Substitutions in a nanobody against the VAV3 SH3 domain

A tryptophan stands out on this face of the human VAV3 SH3 domain. It sits on a strand, in a site that also includes a loop bearing an aspartate and a histidine, and prolines from both ends of the domain. All structures here are predictions, and each verdict on binding comes from scoring the modelled interface, with nothing measured.

The target sequence is: PGLPKMQVIRNYSGTPPPALHEGPPLQLQAGDTVELLKGDAHSLFWQGRNLASGEVGFFPSDAVKPCPC

The starting nanobody is: QVQLVETGGGLVQPGGSLRLSCTASGFTSTYYGDNWVRQAPGKGLEWLSSIRSSNGATTYADSVKGRFTISRDNAKNTLYLQMNSLQPDDTAVYFCARLVLSSSSPPAMYWGQGTQVTVSS

The predicted pose of the binder on its target:
Amino acid sequence: PGLPKMQVIRNYSGTPPPALHEGPPLQLQAGDTVELLKGDAHSLFWQGRNLASGEVGFFPSDAVKPCPC
Amino acid sequence: QVQLVETGGGLVQPGGSLRLSCTASGFTSTYYGDNWVRQAPGKGLEWLSSIRSSNGATTYADSVKGRFTISRDNAKNTLYLQMNSLQPDDTAVYFCARLVLSSSSPPAMYWGQGTQVTVSS
């Protein structure tokens, strides 16, 4: 139920940055859980909510894996 | 209506092999990738492997790397998990899951009902 959850597999602090038209970067620490809010199968960046911080932003799609939660 | 159906589970002796299948039907959108996940008795879900639809790139959890192989047959719309060198700790219900991403809808993870694998002498 609900939107997919993803587990962060590496830190991300905004480098490389999302495209200007996307939005601000989402800070991630390995082990965090991200709720996936928006994405496209072909996009390098997805939008999510980091459940540890409550923040919403864009992050590299290869920084996460499916969360079995 | 979309559906994922796992088959191929069963009872196997330690050291044995099984191949699981997951047949997808009813999906009309492009998708990001397919996954295998298992749940051992009394435990949480454990991600095992993923395969990306666009380029076939695969990833594996360390616990199964070298023993399990994920693959797809696009003509049959079927995902496979080849499991070798099975041990009792591999006993679990095995699920396939598909991550669907499109710009026009919220992301969604679809799950099959699972197939039981039991490794016991």

Numbering runs sequentially along each chain, with no antibody scheme. At the start, the nanobody's Tyr32 and Leu101 lie against that tryptophan, Trp46, while its framework and CDR3 cover the target's Pro4, Pro66 and Pro68. Each round alters the parent, the best nanobody so far.

Round 1 changes leucine 101 to asparagine in CDR3, and the design ranks worse. The leucine rests on the target's Asp40, Ala41 and Trp46, whereas the variant cannot be placed with confidence. A polar amide is probably a poor match for that aromatic ring.

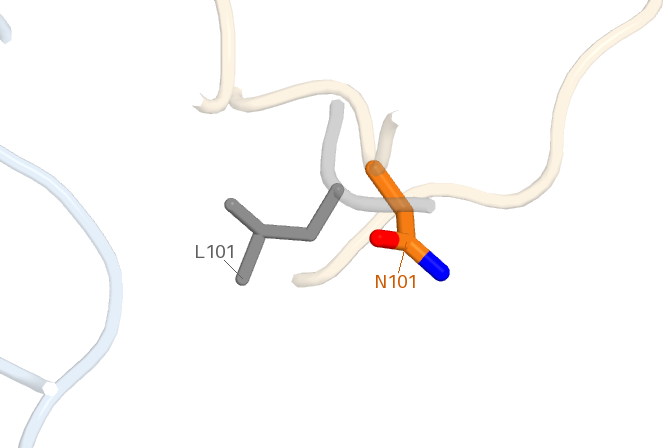
Leucine 101 to asparagine, with the old binder laid onto the new pose, the old side chain gray and the new one orange; target residues, blue in other close-ups, are too distant to draw. Only one of the repeated predictions is pictured each time, with dashes for its possible hydrogen bonds; the text counts only contacts that most of the models share.

Round 2 combines glycine 33 to isoleucine in CDR1 with serine 54 to tyrosine in CDR2, giving a far better predicted binder. Neither original residue has a stable contact, but Ile33 now meets the target's Trp46 and Tyr54 its His42. The nanobody's Tyr31 also settles against target Asp40 and His42, and its Arg52 gains a hydrogen bond to target Ser61, although its Tyr32 leaves the tryptophan. Filling empty space plausibly explains the gain, but neither substitution can be credited alone. Both carry forward.

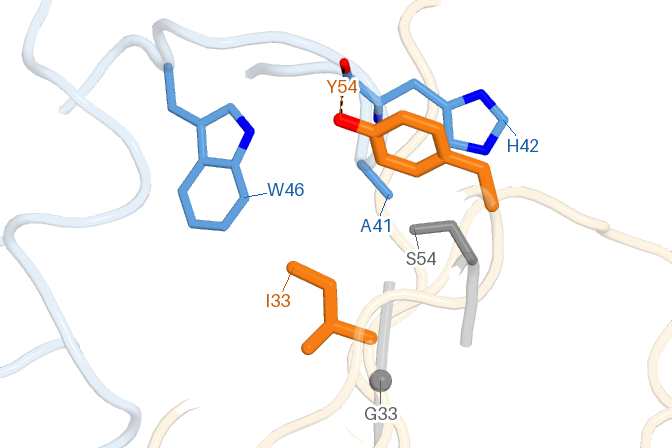
Glycine 33 to isoleucine and serine 54 to tyrosine, with target Ala41, His42 and Trp46.

In round 3, alanine 108 to phenylalanine in CDR3 ranks far worse. The alanine only grazes target Pro4, while the ring reaches target Pro1. Elsewhere the nanobody's Tyr31 shifts off target His42 toward Ala41 and Trp46, and its Arg52 loses a hydrogen bond to the backbone of target Ala41. Bulk at this edge seems to disturb the wider fit.

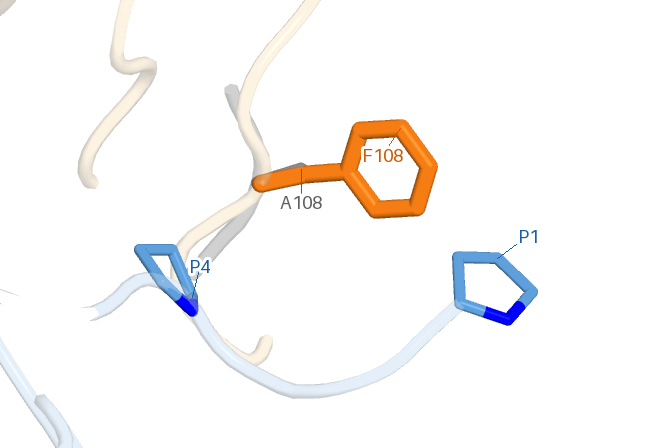
Alanine 108 to phenylalanine, with target Pro1 and Pro4.

Round 4, leucine 101 to glycine, yields a far poorer predicted binder. In this parent the leucine nestles among the target's Leu36, Gly39, Asp40, Ala41 and Trp46, with a main-chain hydrogen bond to Ala41. With glycine no reliable pose emerges, suggesting that the side chain anchors the loop.

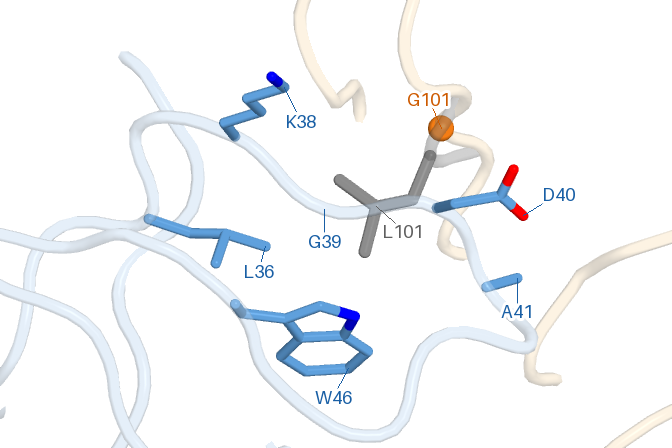
Leucine 101 to glycine, with target Leu36, Lys38 to Ala41, and Trp46.

Round 5 takes tyrosine 31 to phenylalanine in CDR1 and ranks about the same. Either ring lies against the target's Asp40 and His42, so the hydroxyl appears dispensable. The parent keeps tyrosine.

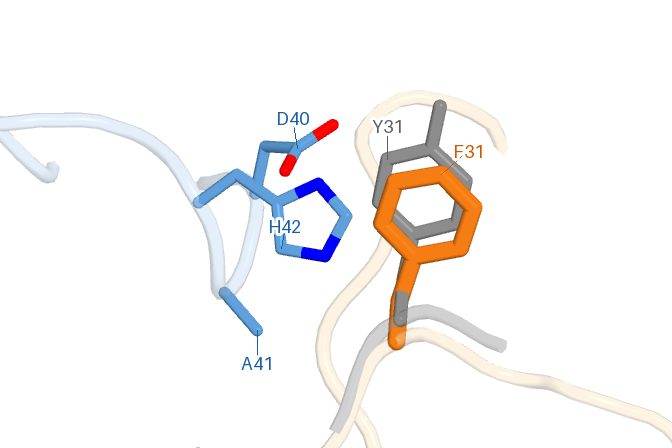
Tyrosine 31 to phenylalanine, with target Asp40, Ala41 and His42.

Round 6 pairs tyrosine 31 to leucine with asparagine 35 to threonine, both in CDR1, and ranks worse. Leu31 only brushes the target loop where the ring sat. Thr35 comes closer to target Pro66, and the nanobody's Trp47 slides from that proline to Pro68. Losing the ring may be the cost, but the two effects cannot be separated.

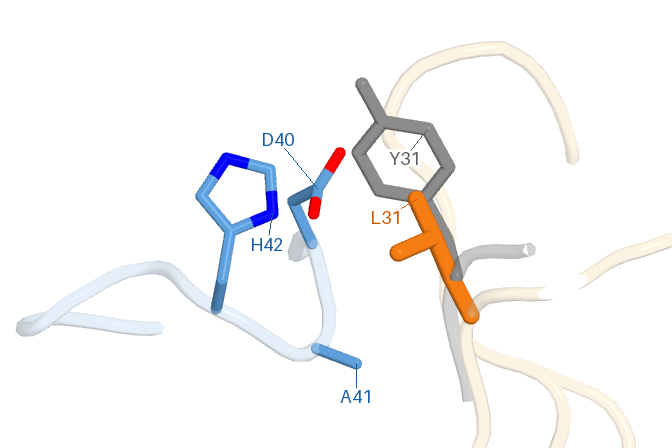
Tyrosine 31 to leucine, with target Asp40, Ala41 and His42.

With leucine 101 to methionine in round 7, the ranking hardly moves. Methionine reaches the same target residues and keeps the main-chain bond to Ala41, as one might expect of a flexible hydrophobic side chain of similar size. Leucine stays.

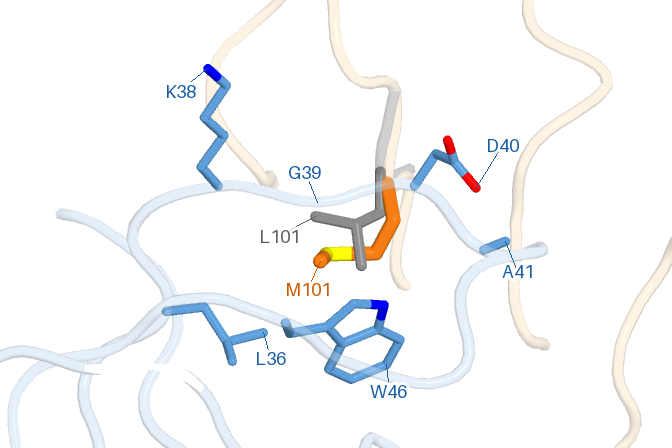
Leucine 101 to methionine, with target Leu36, Lys38 to Ala41, and Trp46.

Round 8 changes methionine 109 to leucine in CDR3 and ranks slightly better. The parent's methionine contacts target Pro66, whereas leucine spans Pro4 and Pro66. In the nanobody framework, Trp111 replaces Trp47 against Pro66. The branched side chain may fit a little more snugly between the prolines, and this design becomes the parent.

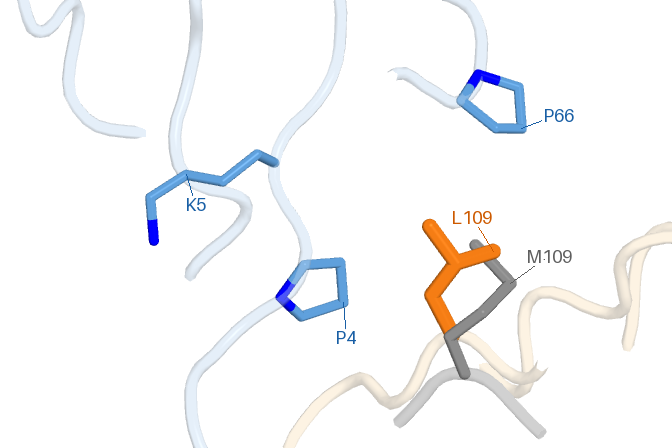
Methionine 109 to leucine, with target Pro4, Lys5 and Pro66.

Round 9, tyrosine 54 to valine, comes out about level with the parent. Valine still touches target His42 and adds Ala41, so this contact apparently needs no aromatic ring. Tyrosine is retained.

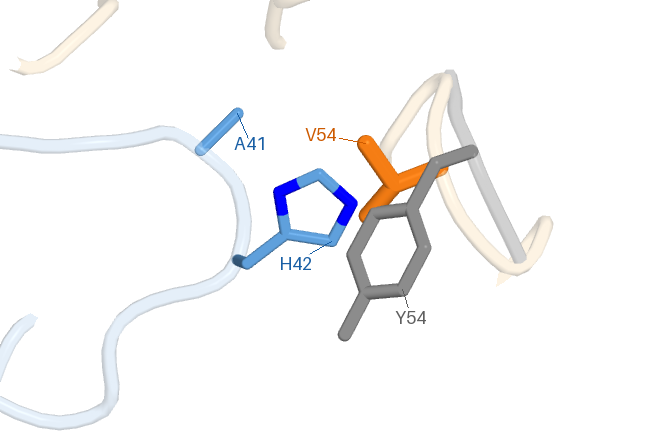
Tyrosine 54 to valine, with target Ala41 and His42.

In round 10, alanine 108 to lysine makes a poorer predicted binder. Lysine, like alanine, only skims target Pro4, and its charge finds no partner. Meanwhile the nanobody's Tyr31 leaves target Asp40 and His42, and its Leu101 leaves target Leu36. As with phenylalanine, a larger residue here seems to unsettle packing elsewhere.

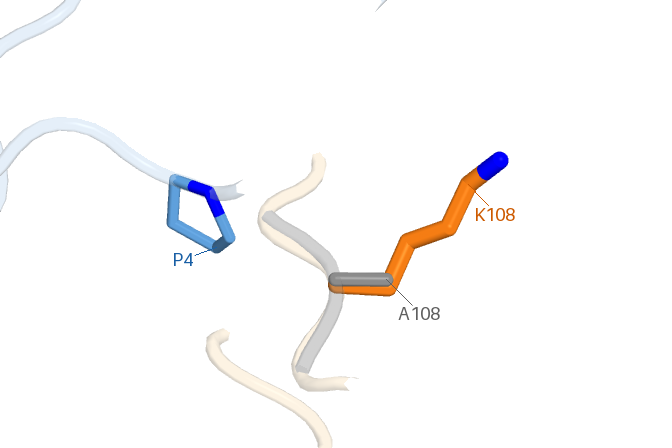
Alanine 108 to lysine, with target Pro4.

Round 11 changes serine 103 to arginine in CDR3 and ranks much the same. The main-chain hydrogen bond to target Gly39 survives, and arginine adds contact with target Asp40 and a hydrogen bond to Ser43. These additions bring no evident benefit, and serine stays.

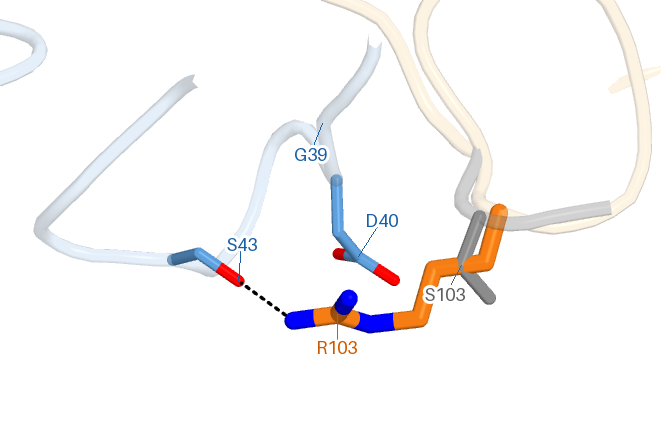
Serine 103 to arginine, with target Gly39, Asp40 and Ser43.

Asparagine 35 to isoleucine, in round 12, ranks worse. Both side chains sit on target Pro66, but the nanobody's Arg52 trades its hydrogen bonds to target Ala41 and Ser61 for contact with Trp46, which the nanobody's Leu99 leaves. The penalty probably arises from this rearrangement.

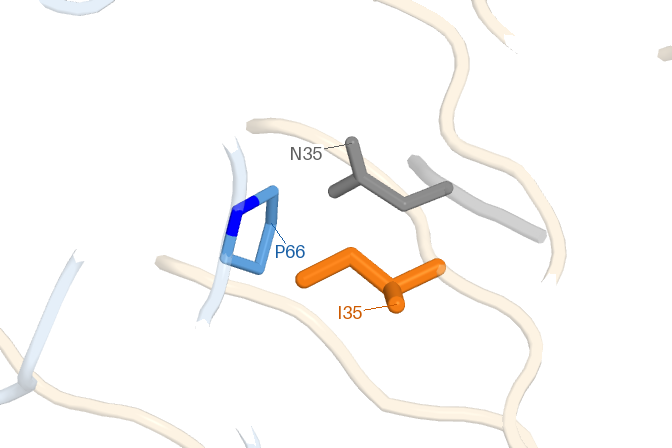
Asparagine 35 to isoleucine, with target Pro66.

Round 13 takes leucine 101 to phenylalanine, and the result is a poorer predicted binder. The residue still reaches target Trp46 but loses Leu36 and the main-chain bond to Ala41. The nanobody's Tyr31 also comes off the target loop. The rigid ring is likely the wrong shape for a space that accepts leucine or methionine.

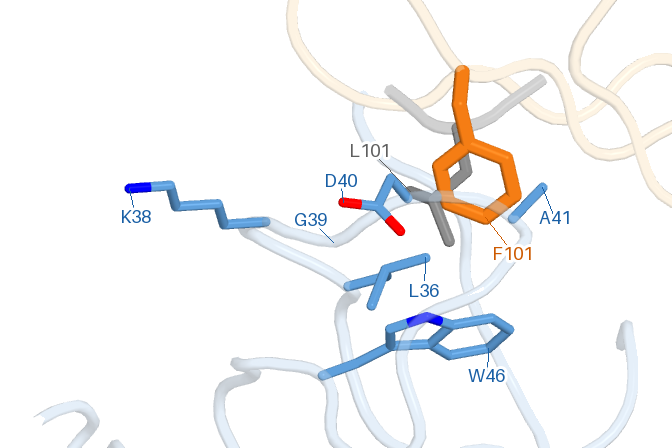
Leucine 101 to phenylalanine, with target Leu36, Lys38 to Ala41, and Trp46.

Round 14 combines arginine 52 to tyrosine in CDR2 with leucine 101 to methionine, and ranks about the same. Tyr52 makes only glancing contact, without arginine's hydrogen bonds to target Ala41 and Ser61, while Met101 keeps most of leucine's packing. New contacts, including a backbone hydrogen bond between the nanobody's Tyr54 and target His42, may compensate. Neither substitution is kept.

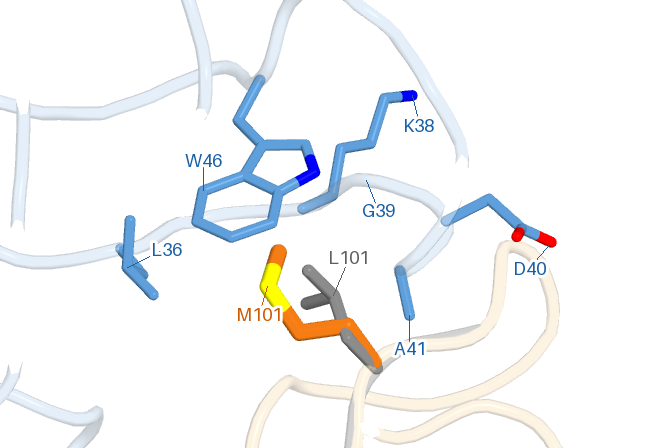
Leucine 101 to methionine, with target Leu36, Lys38 to Ala41, and Trp46.

Round 15 changes threonine 59 to glutamate in CDR2 and gives a better predicted binder. Threonine scarcely reaches target Lys65, whereas glutamate forms a salt bridge with it. The target's Asp62 is also close, but the attraction appears to outweigh that repulsion. Glu59 passes into the parent.

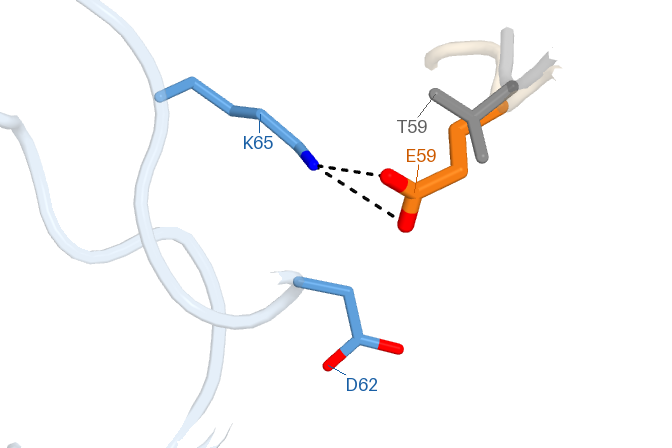
Threonine 59 to glutamate, with target Asp62 and Lys65.

In round 16, tyrosine 31 to histidine ranks better. Histidine preserves the ring's contact with target Asp40 and His42 and adds a hydrogen bond to Asp40. That bond is the likely source of the gain, since imidazole offers both a flat face and a donor. The substitution is carried forward.

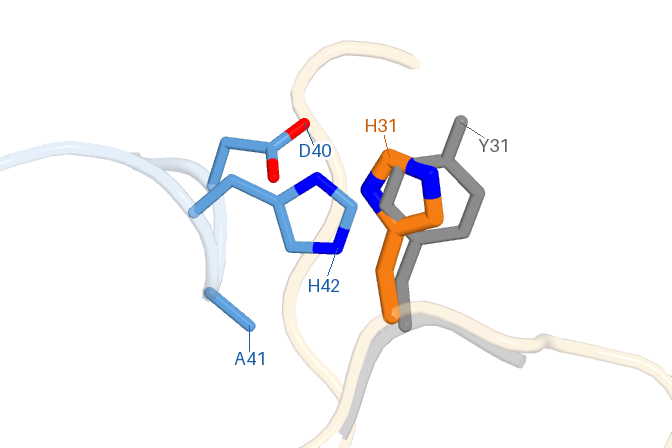
Tyrosine 31 to histidine, with target Asp40, Ala41 and His42.

Round 17 joins asparagine 35 to methionine with leucine 101 to methionine, and the design ranks worse. Both methionines keep their predecessors' contacts, but the nanobody's Leu45 loses target Pro68 and its Leu99 loses target Pro4. Because Met101 alone is neutral in an earlier parent, position 35 is the likelier cause, though this round does not isolate it.

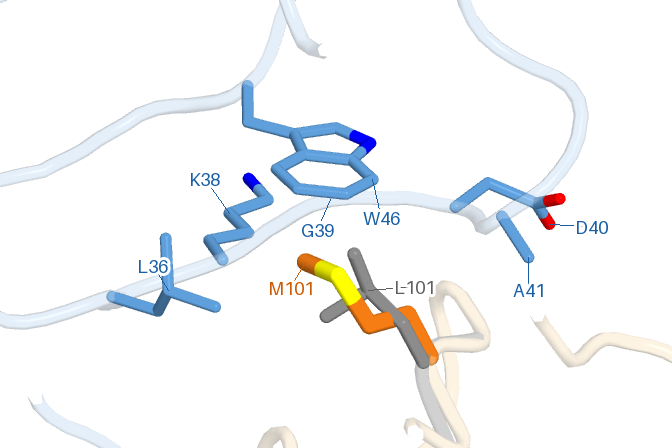
Leucine 101 to methionine, with target Leu36, Lys38 to Ala41, and Trp46.

The best design overall comes from round 16 and carries His31, Ile33, Tyr54, Glu59 and Leu109. It is a far better predicted binder than the start, with a confidently modelled interface.

Its sequence is: QVQLVETGGGLVQPGGSLRLSCTASGFTSTHYIDNWVRQAPGKGLEWLSSIRSYNGATEYADSVKGRFTISRDNAKNTLYLQMNSLQPDDTAVYFCARLVLSSSSPPALYWGQGTQVTVSS

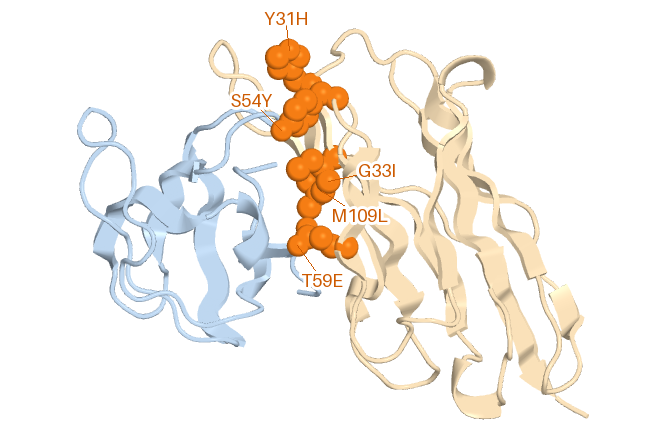
The final complex, with the target pale blue, the nanobody pale orange and the side chains that differ from the start as orange spheres.

The predictions favor a binder that surrounds the target's Trp46 with aliphatic side chains, here Ile33, Leu99 and Leu101. Binder position 101 wants leucine or methionine, and fares worse with asparagine, glycine or phenylalanine. Along the target's Gly39 to His42 loop, the models favor main-chain hydrogen bonds from CDR3, a ring at binder position 31, preferably histidine, and a packing residue such as tyrosine or valine at 54. The binder's Arg52 supplies hydrogen bonds but appears replaceable in at least one setting.

Toward the target's termini, the predictions favor glutamate at binder position 59 opposite Lys65 and, slightly, leucine at 109 between Pro4 and Pro66. Binder position 108 is best kept small, and 35 left as asparagine, since every design that replaces it ranks worse. Above all, avoid bulk that loosens the predicted hold on the tryptophan and its neighboring loop, even when it adds a contact of its own.